A phenylalanine on a surface loop marks the binding site on the target, a 4Fe-4S dicluster domain-containing protein from Candidatus Bathyarchaeota. The binder is an 81-residue minibinder that meets it mainly through its second and third helices and the following loop.

Target sequence: MRKFIAADPDRCTGCRICEMVCSAVKEGEFNARLSRIRTTWVTPYLVTSLACRLCEDPSCVRSCPQGALSVDEEKGVILVDEERCVGCGLCVKACEFNAITLHPGRKVVIVCDLCGGEPKCVEFCPKGALDLRTAEEIAQRNETFRKLLP

Starting binder: QRRERMKRSMKKFLKLLKKEYKKIKKSKKSKEEQLFEIFELFKKYYDLFEDREDFEEFLRIIQRVKNFEDIIEVIEEYLNQ

A model of the two together, with the target as the first chain:
């Protein structure tokens, strides 16, 4: 099973530090619109942070008419071929988790790549709310994530 | 009100930033290491802000910043308003 960045809603405070570290690492500036992880209020009383769930059969890959998205089976991440991507947004609409987004300044999409296996959002979370988990591990640990899975 | 408590929180944080920036300059840390030092400060001291909404506003104020000196300058500009 593929691992992805998961939040523990019992620990997440919604501070958005994960968004700032992600955008700084990936794009060189503090900018939530450049972040591959997003802090999200699931209900008025429940906050979490979501990144690509590395779906078994990713709708984003299937929806791309340019063939710009693929799965890297060795790294367990979604790859974006920026030379093929034209920024059409079909994958953005196809993603059930809103985990792939349009880059605000370039005609490409952006998605979590796990920082090559050492995710910085995990390292710098002040509450220890983030880690790498499989979908099964999250379903067992926290009922909230079952509401976010298809 | 909110603006005044934000100024108090940002004054405290600025003092810490300047102290860490002096250390970083003496240590000759790489740009990447300096970036991670900023996030260690956020991790350690984000509760100088009264609540989550104040910290979110702080992050909005420093958006598009790329290094320590830019953060310092933005905070100083905010404090002089």
């Amino acid at each position: 099973m593929r691992k992805f960045i998961a939040a523990d809603p019992d620990r997440c405070t919604g501070c958005r530090i994960c968004e700032m570290v992600c955008s700084a690492v990936k794009e060189g500036e503090f900018n939530a619109r450049l972040s591959r992880i997003r802090t999200t209020w699931v209900t008025p009383y429940l906050v979490t942070s979501l990144a690509c769930r590395l779906c078994e059969d990713p709708s984003c890959v299937r929806s791309c008419p340019q063939g710009a998205l693929s799965v890297d089976e060795e790294k367990g991440v979604i790859l974006v071929d920026e030379e093929r991507c034209v920024g059409c947004g079909l994958c953005v609409k196809a993603c059930e988790f809103n985990a792939i987004t349009l880059h605000p300044g370039r005609k490409v999409v952006i998605v979590c790549d796990l920082c090559g296996g050492e995710p910085k959002c995990v390292e710098f979370c002040p509450k220890g709310a983030l880690d790498l988990r499989t979908a099964e591990e999250i379903a067992q640990r926290n009922e909230t994530f079952r509401k976010l899975l298809p | 009100q909110r603006r005044e408590r934000m100024k108090r929180s940002m004054k405290k944080f600025l003092k810490l930033l300047k102290k860490e920036y002096k250390k970083i300059k003496k240590s000759k840390k790489s740009k990447e290491e300096q970036l991670f030092e900023i996030f260690e400060l956020f991790k350690k001291y984000y509760d100088l802000f009264e609540d989550r909404e104040d910290f979110e506003e702080f992050l909005r104020i420093i958006q598009r910043v790329k290094n320590f000196e830019d953060i310092i300058e933005v905070i100083e500009e905010y404090l002089n308003q």

All structures and outcomes here are computed predictions, not experimental findings. Each variant applies swaps to the parent sequence, the best binder so far.

## Variant 1: position 40

If E to R at position 40 is engineered into the binder, the target is predicted to find it an essentially unchanged partner. Arginine replaces a like-charge pairing with target E123 by a salt bridge and still touches target F124. Binder F42 loses target F30, the loop phenylalanine, possibly offsetting any benefit.

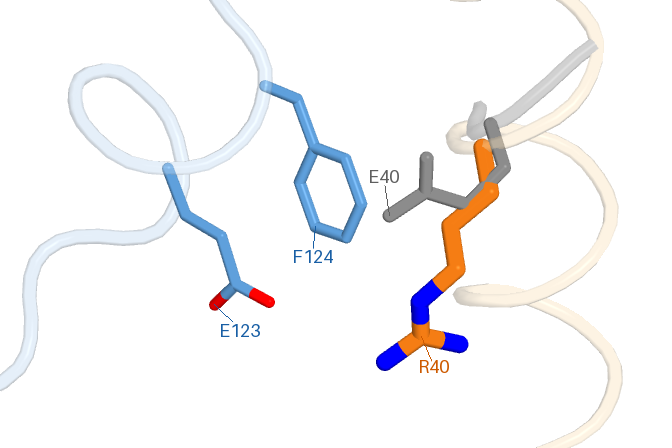
E to R at position 40, old side chain gray and new orange, with target E123 and F124 in blue. Dashes in these pictures mark polar contacts in a single prediction; a bond that most other predictions lack is treated as absent in the text.

## Variant 2: position 63

Benchmarked against the parent sequence, Q to I at position 63 ranks lower for predicted binding. Both loop side chains only graze target F30, N31 and A32, so contacts do not explain the drop.

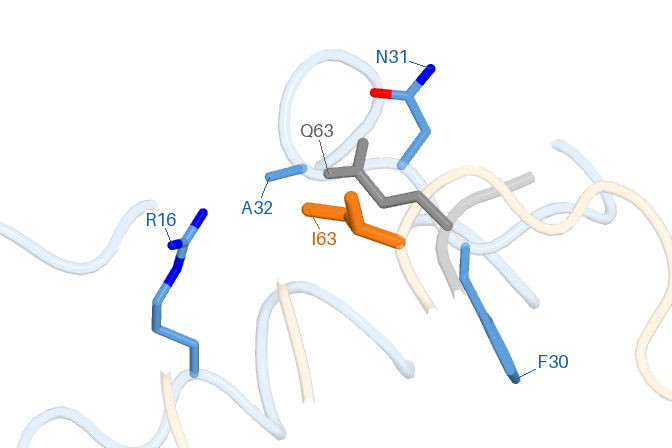
Q to I at position 63, with target F30, N31 and A32.

## Variant 3: positions 43 and 52

K to E at position 43 with R to Q at position 52 gives a large loss in predicted affinity. In the parent, K43 hydrogen-bonds to the target's E123 backbone and lies against its F124 and P126, while R52 meets target G14 and W41. The variant cannot be placed reliably, and neither swap is isolated.

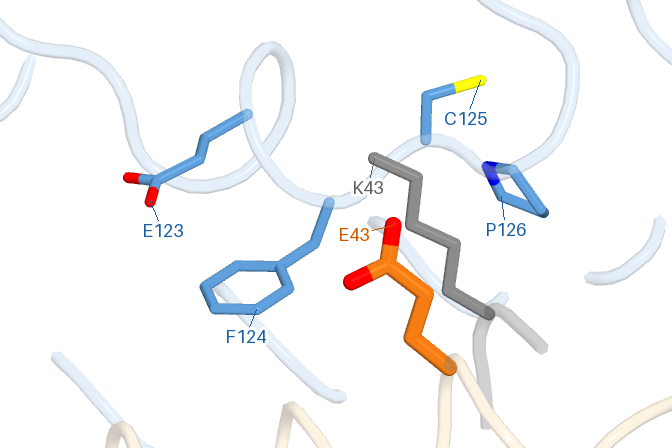
K to E at position 43, with target E123, F124 and P126.

## Variant 4: position 46

With Y to T at position 46, the target is expected to find the binder a much looser partner. The helix 2 tyrosine rests on target C15 and P126. Threonine is probably too short to span them, and no dependable binding mode emerges.

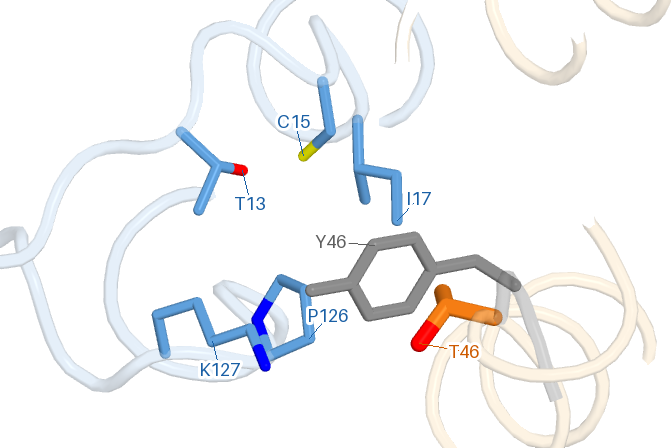
Y to T at position 46, with target C15, I17 and P126.

## Variant 5: positions 40 and 42

E to M at position 40 with F to M at position 42 ranks far below the parent for predicted binding. Parent E40 touches target F124, and F42 covers target I17 and F30. The variant's placement is uncertain; losing the ring may matter, but either swap could be responsible.

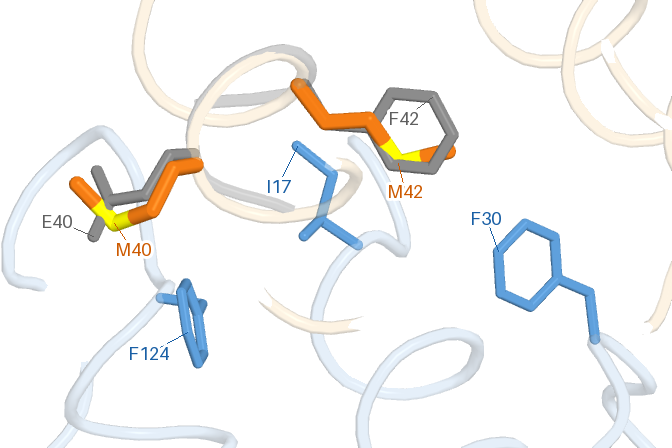
E to M at position 40 and F to M at position 42, with target I17, F30 and F124.

## Variant 6: position 39

F to S at position 39 brings a large loss in computed affinity. From helix 2, phenylalanine fills a hydrophobic patch of target M20, V21, A24, F30 and F124. Small, polar serine presumably leaves it unfilled, and no convincing complex results.

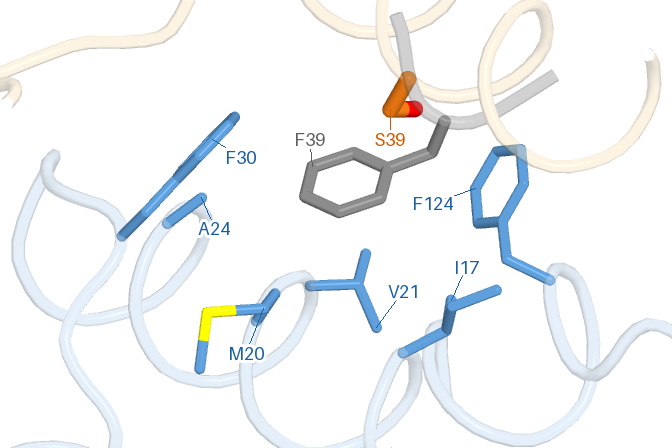
F to S at position 39, overlaid on the parent's pose, with target M20, V21, F30 and F124.

## Variant 7: position 46

If Y to M at position 46 is introduced, a much looser partner is predicted. Methionine is long and hydrophobic, yet the binder again lacks a reliable orientation. Target C15 and P126 may favor tyrosine's flat ring.

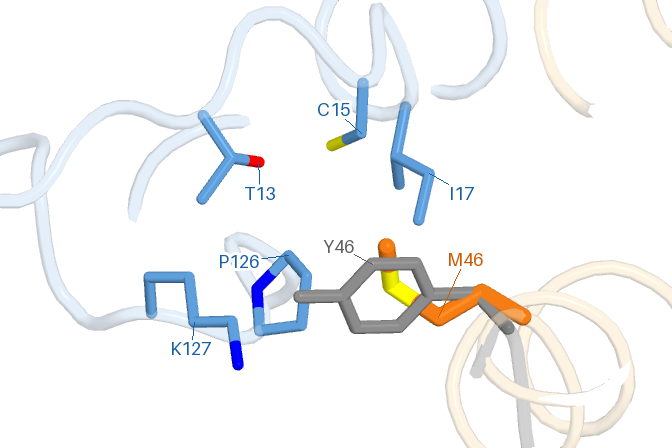
Y to M at position 46, with target C15, I17 and P126.

## Variant 8: position 64

Against the parent sequence, R to I at position 64 ranks about equally for predicted binding. The swap removes a positive charge near target R33 but loses a backbone hydrogen bond to target F30, effects that may cancel. Binder K43 also picks up target C125.

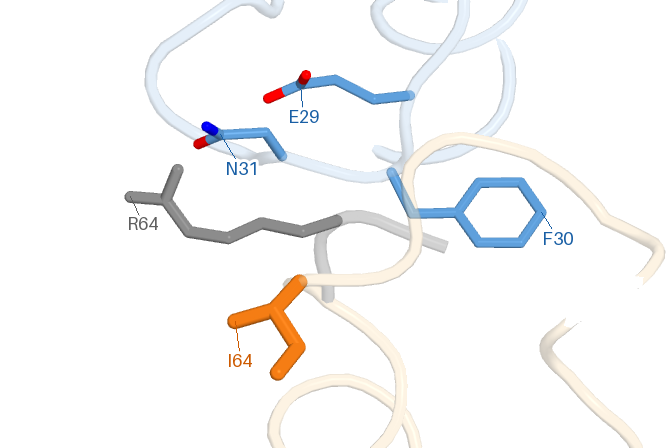
R to I at position 64, with target E29, F30 and N31.

## Variant 9: position 52

R to V at position 52 yields a large gain in predicted affinity. This helix 3 residue keeps target G14 and trades target W41 for C15. A shorter, uncharged side chain probably fits this target loop better. The swap is carried forward.

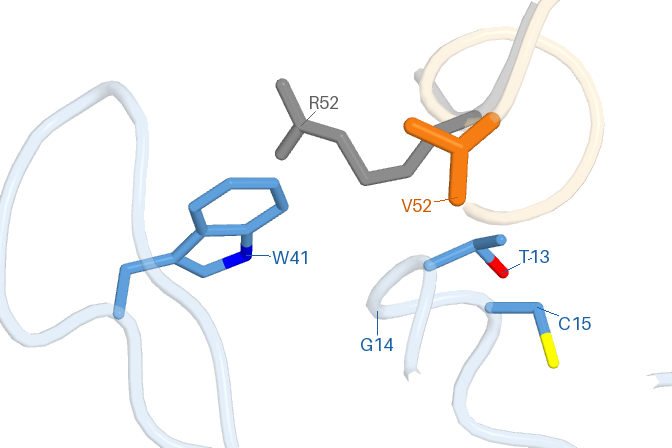
R to V at position 52, with target G14, C15 and W41.

## Variant 10: position 64

With R to G at position 64, the target is predicted to find the binder a tighter partner. Like isoleucine, glycine removes the charge near target R33, but it preserves the backbone hydrogen bond to target F30, which plausibly explains the difference. The swap joins the parent sequence.

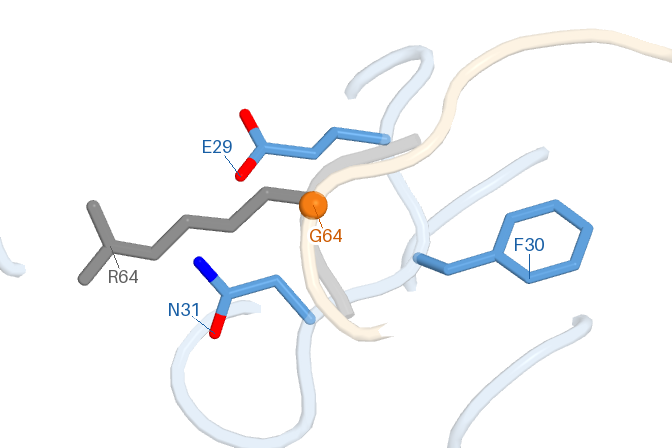
R to G at position 64, with target E29, F30 and N31.

## Variant 11: position 40

Benchmarked against the updated parent, E to R at position 40 ranks about equally for modelled binding. The like-charge pairing with target E123 disappears, but no salt bridge forms. Arginine only brushes target F124, and binder K43 loses target C125.

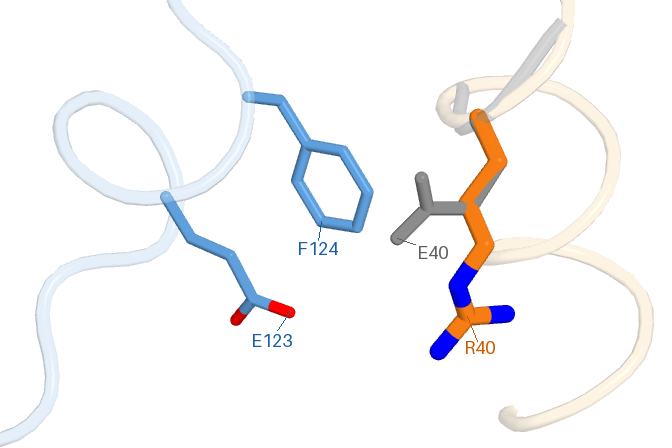
E to R at position 40, with target E123 and F124.

## Variant 12: position 59

L to I at position 59 leaves computed affinity about the same. Both isomers lie against target R16 and M20 from helix 3. Binder I62 gains target M20, while binder L35, I38 and F42 lose target F30, at no evident net cost.

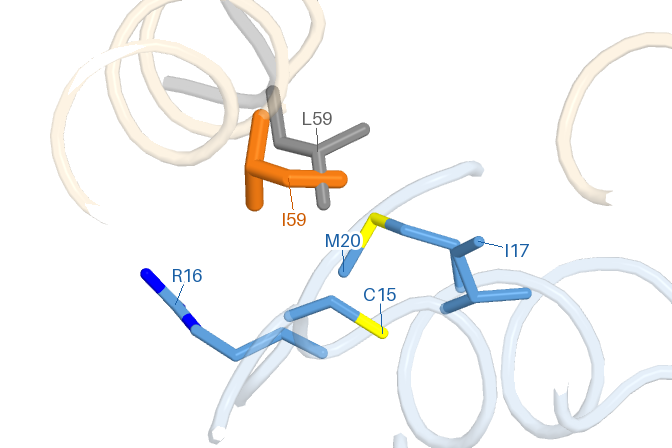
L to I at position 59, with target R16 and M20.

## Variant 13: position 43

If K to N at position 43 is introduced, a much looser partner is expected. The hydrogen bond shifts from the target's E123 backbone to its F124 backbone, and packing survives on target P126 but not F124 or C125. Binder F36 and F39 also lose target V25 and M20, respectively. Lysine's reach, and perhaps its charge, appears important.

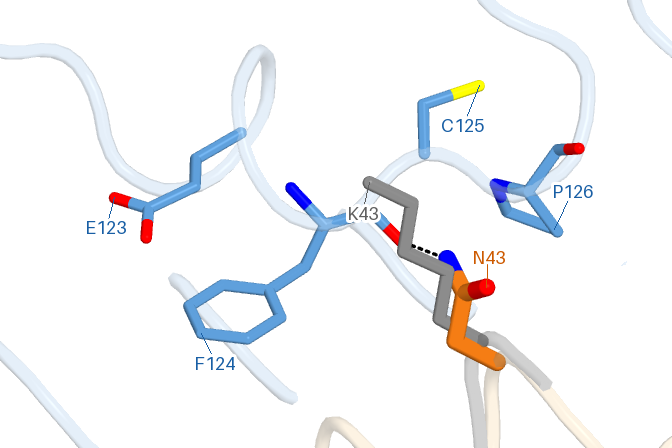
K to N at position 43, with target E123, F124, C125 and P126.

## Variant 14: position 63

Q to L at position 63 ranks far below the parent sequence for predicted binding. In this parent, glutamine touches target M20 and hydrogen-bonds to the target's A32 backbone; leucine does neither. Isoleucine also fared poorly with no such bond to lose, so branched hydrophobic side chains may fit badly here.

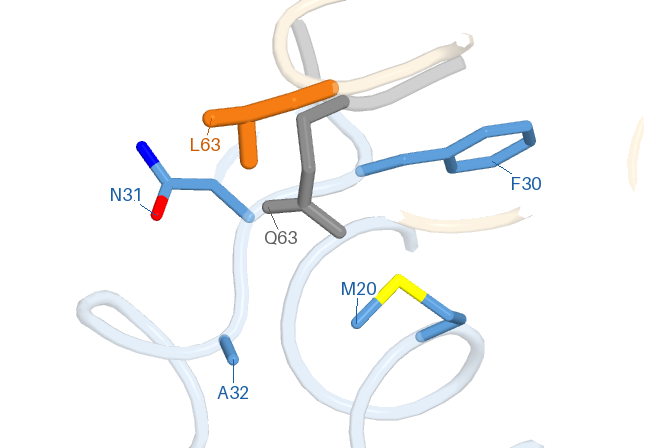
Q to L at position 63, with target M20, F30 and A32.

## Variant 15: position 35

L to F at position 35 produces no clear change in predicted affinity. The larger helix 2 side chain keeps target A24 and F30 and adds G28. Binder F36, F39 and K43 shed or exchange contacts, possibly cancelling the addition.

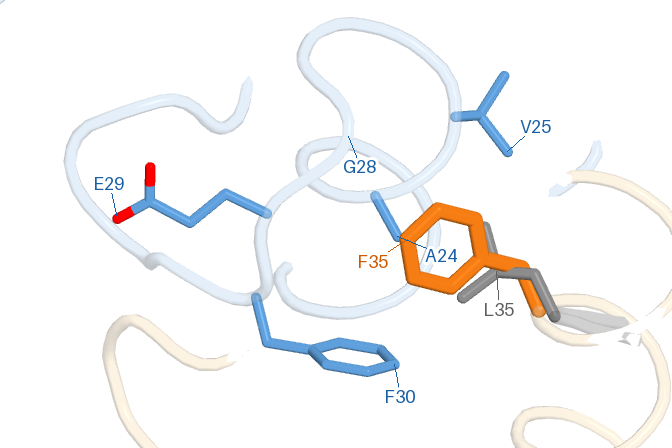
L to F at position 35, with target A24, G28 and F30.

## Variant 16: positions 39 and 56

With F to M at position 39 and E to N at position 56, the target is predicted to find the binder a tighter partner. Flexible methionine keeps target V21, F30 and F124, giving up M20 and A24 for V25, while binder F42 gains target M20. On helix 3, asparagine still touches target R16 but replaces that salt bridge with a hydrogen bond to the target's G14 backbone. Neither swap can be credited alone, and both are carried forward.

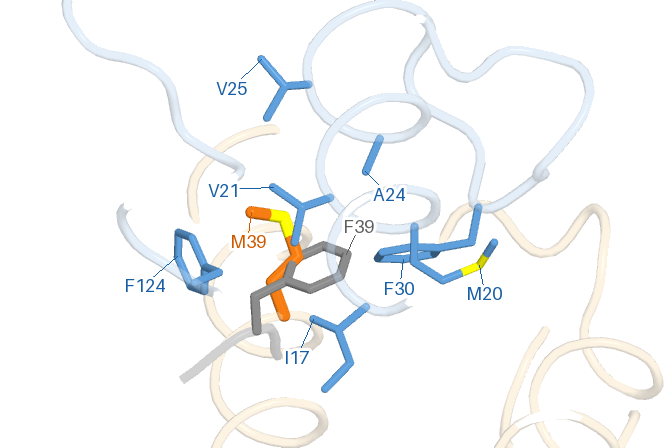
F to M at position 39, with target V21, V25, F30 and F124.

## Variant 17: position 52

Against the parent sequence, V to Q at position 52 ranks about equally for predicted binding. Glutamine keeps target G14 and C15 and hydrogen-bonds to target T13, while binder N56 loses target R16. This tolerance suggests that position 43 drove the loss in variant 3, although the parents differ. Valine stays.

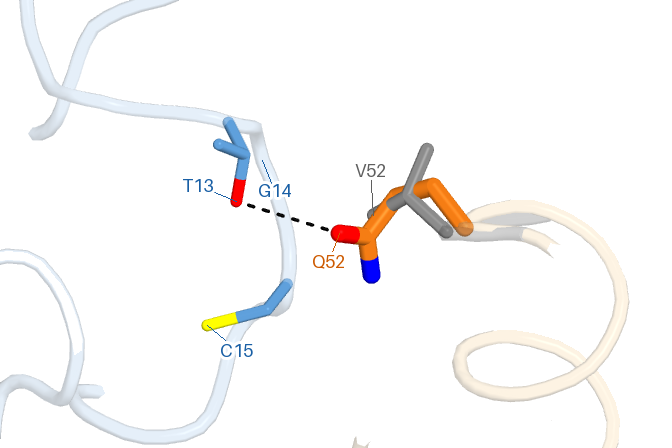
V to Q at position 52, with target T13, G14 and C15.

## Variant 18: positions 31 and 42

K to L at position 31 with F to Y at position 42 gives a loss in computed affinity. Position 31 gives up only a marginal contact with target G28, whereas tyrosine keeps target I17 but loses M20 and F30. Its hydroxyl may suit this nonpolar surface poorly, though the swaps are not separated.

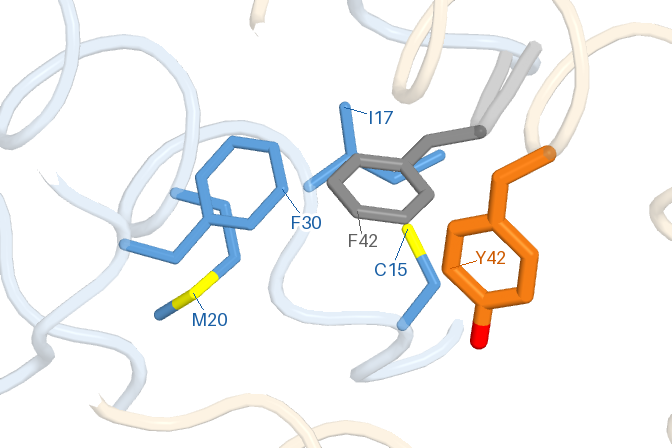
F to Y at position 42, with target I17, M20 and F30.

## Variant 19: positions 31 and 63

If K to M at position 31 and Q to A at position 63 are combined, an essentially unchanged partner is predicted. Methionine makes no lasting target contact, and alanine loses the hydrogen bond to target A32. That bond therefore looks dispensable, unless methionine compensates indirectly. Neither swap is kept.

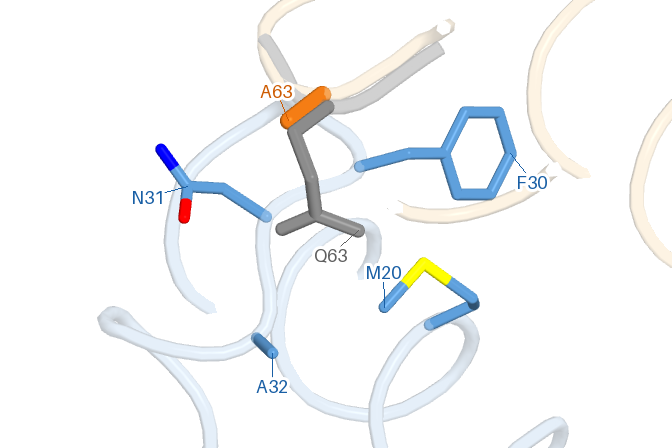
Q to A at position 63, with target F30, N31 and A32.

## The final design

Variant 16 is the best overall and ranks far above the start for predicted binding. It carries F to M at position 39, R to V at position 52, E to N at position 56 and R to G at position 64.

Final binder: QRRERMKRSMKKFLKLLKKEYKKIKKSKKSKEEQLFEIMELFKKYYDLFEDVEDFNEFLRIIQGVKNFEDIIEVIEEYLNQ

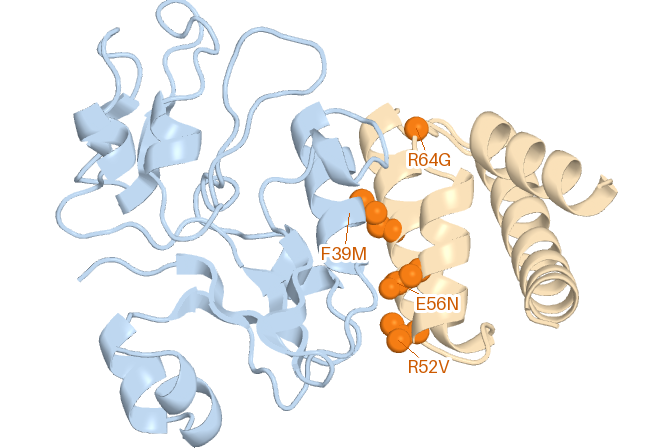
The final complex, target pale blue and binder pale orange, with side chains changed from the start as orange spheres.

The predictions favor a hydrophobic helix face over target I17, M20, V21, F30 and F124, with a sizeable nonpolar residue at binder position 39 and phenylalanine retained at 42. Methionine at 39 is favored together with asparagine at 56. Around target P126, they favor a long lysine at binder position 43 and an aromatic tyrosine at 46. Binder position 52 suits uncharged valine or glutamine against target G14 and C15, and position 64 suits glycine, which keeps the backbone bonded to target F30.

Binder positions 35, 40 and 59 tolerate the single swaps tried. The predictions disfavor serine at 39, a shorter side chain at 43, loss of the ring at 46, arginine at 52 or 64, and leucine or isoleucine at 63.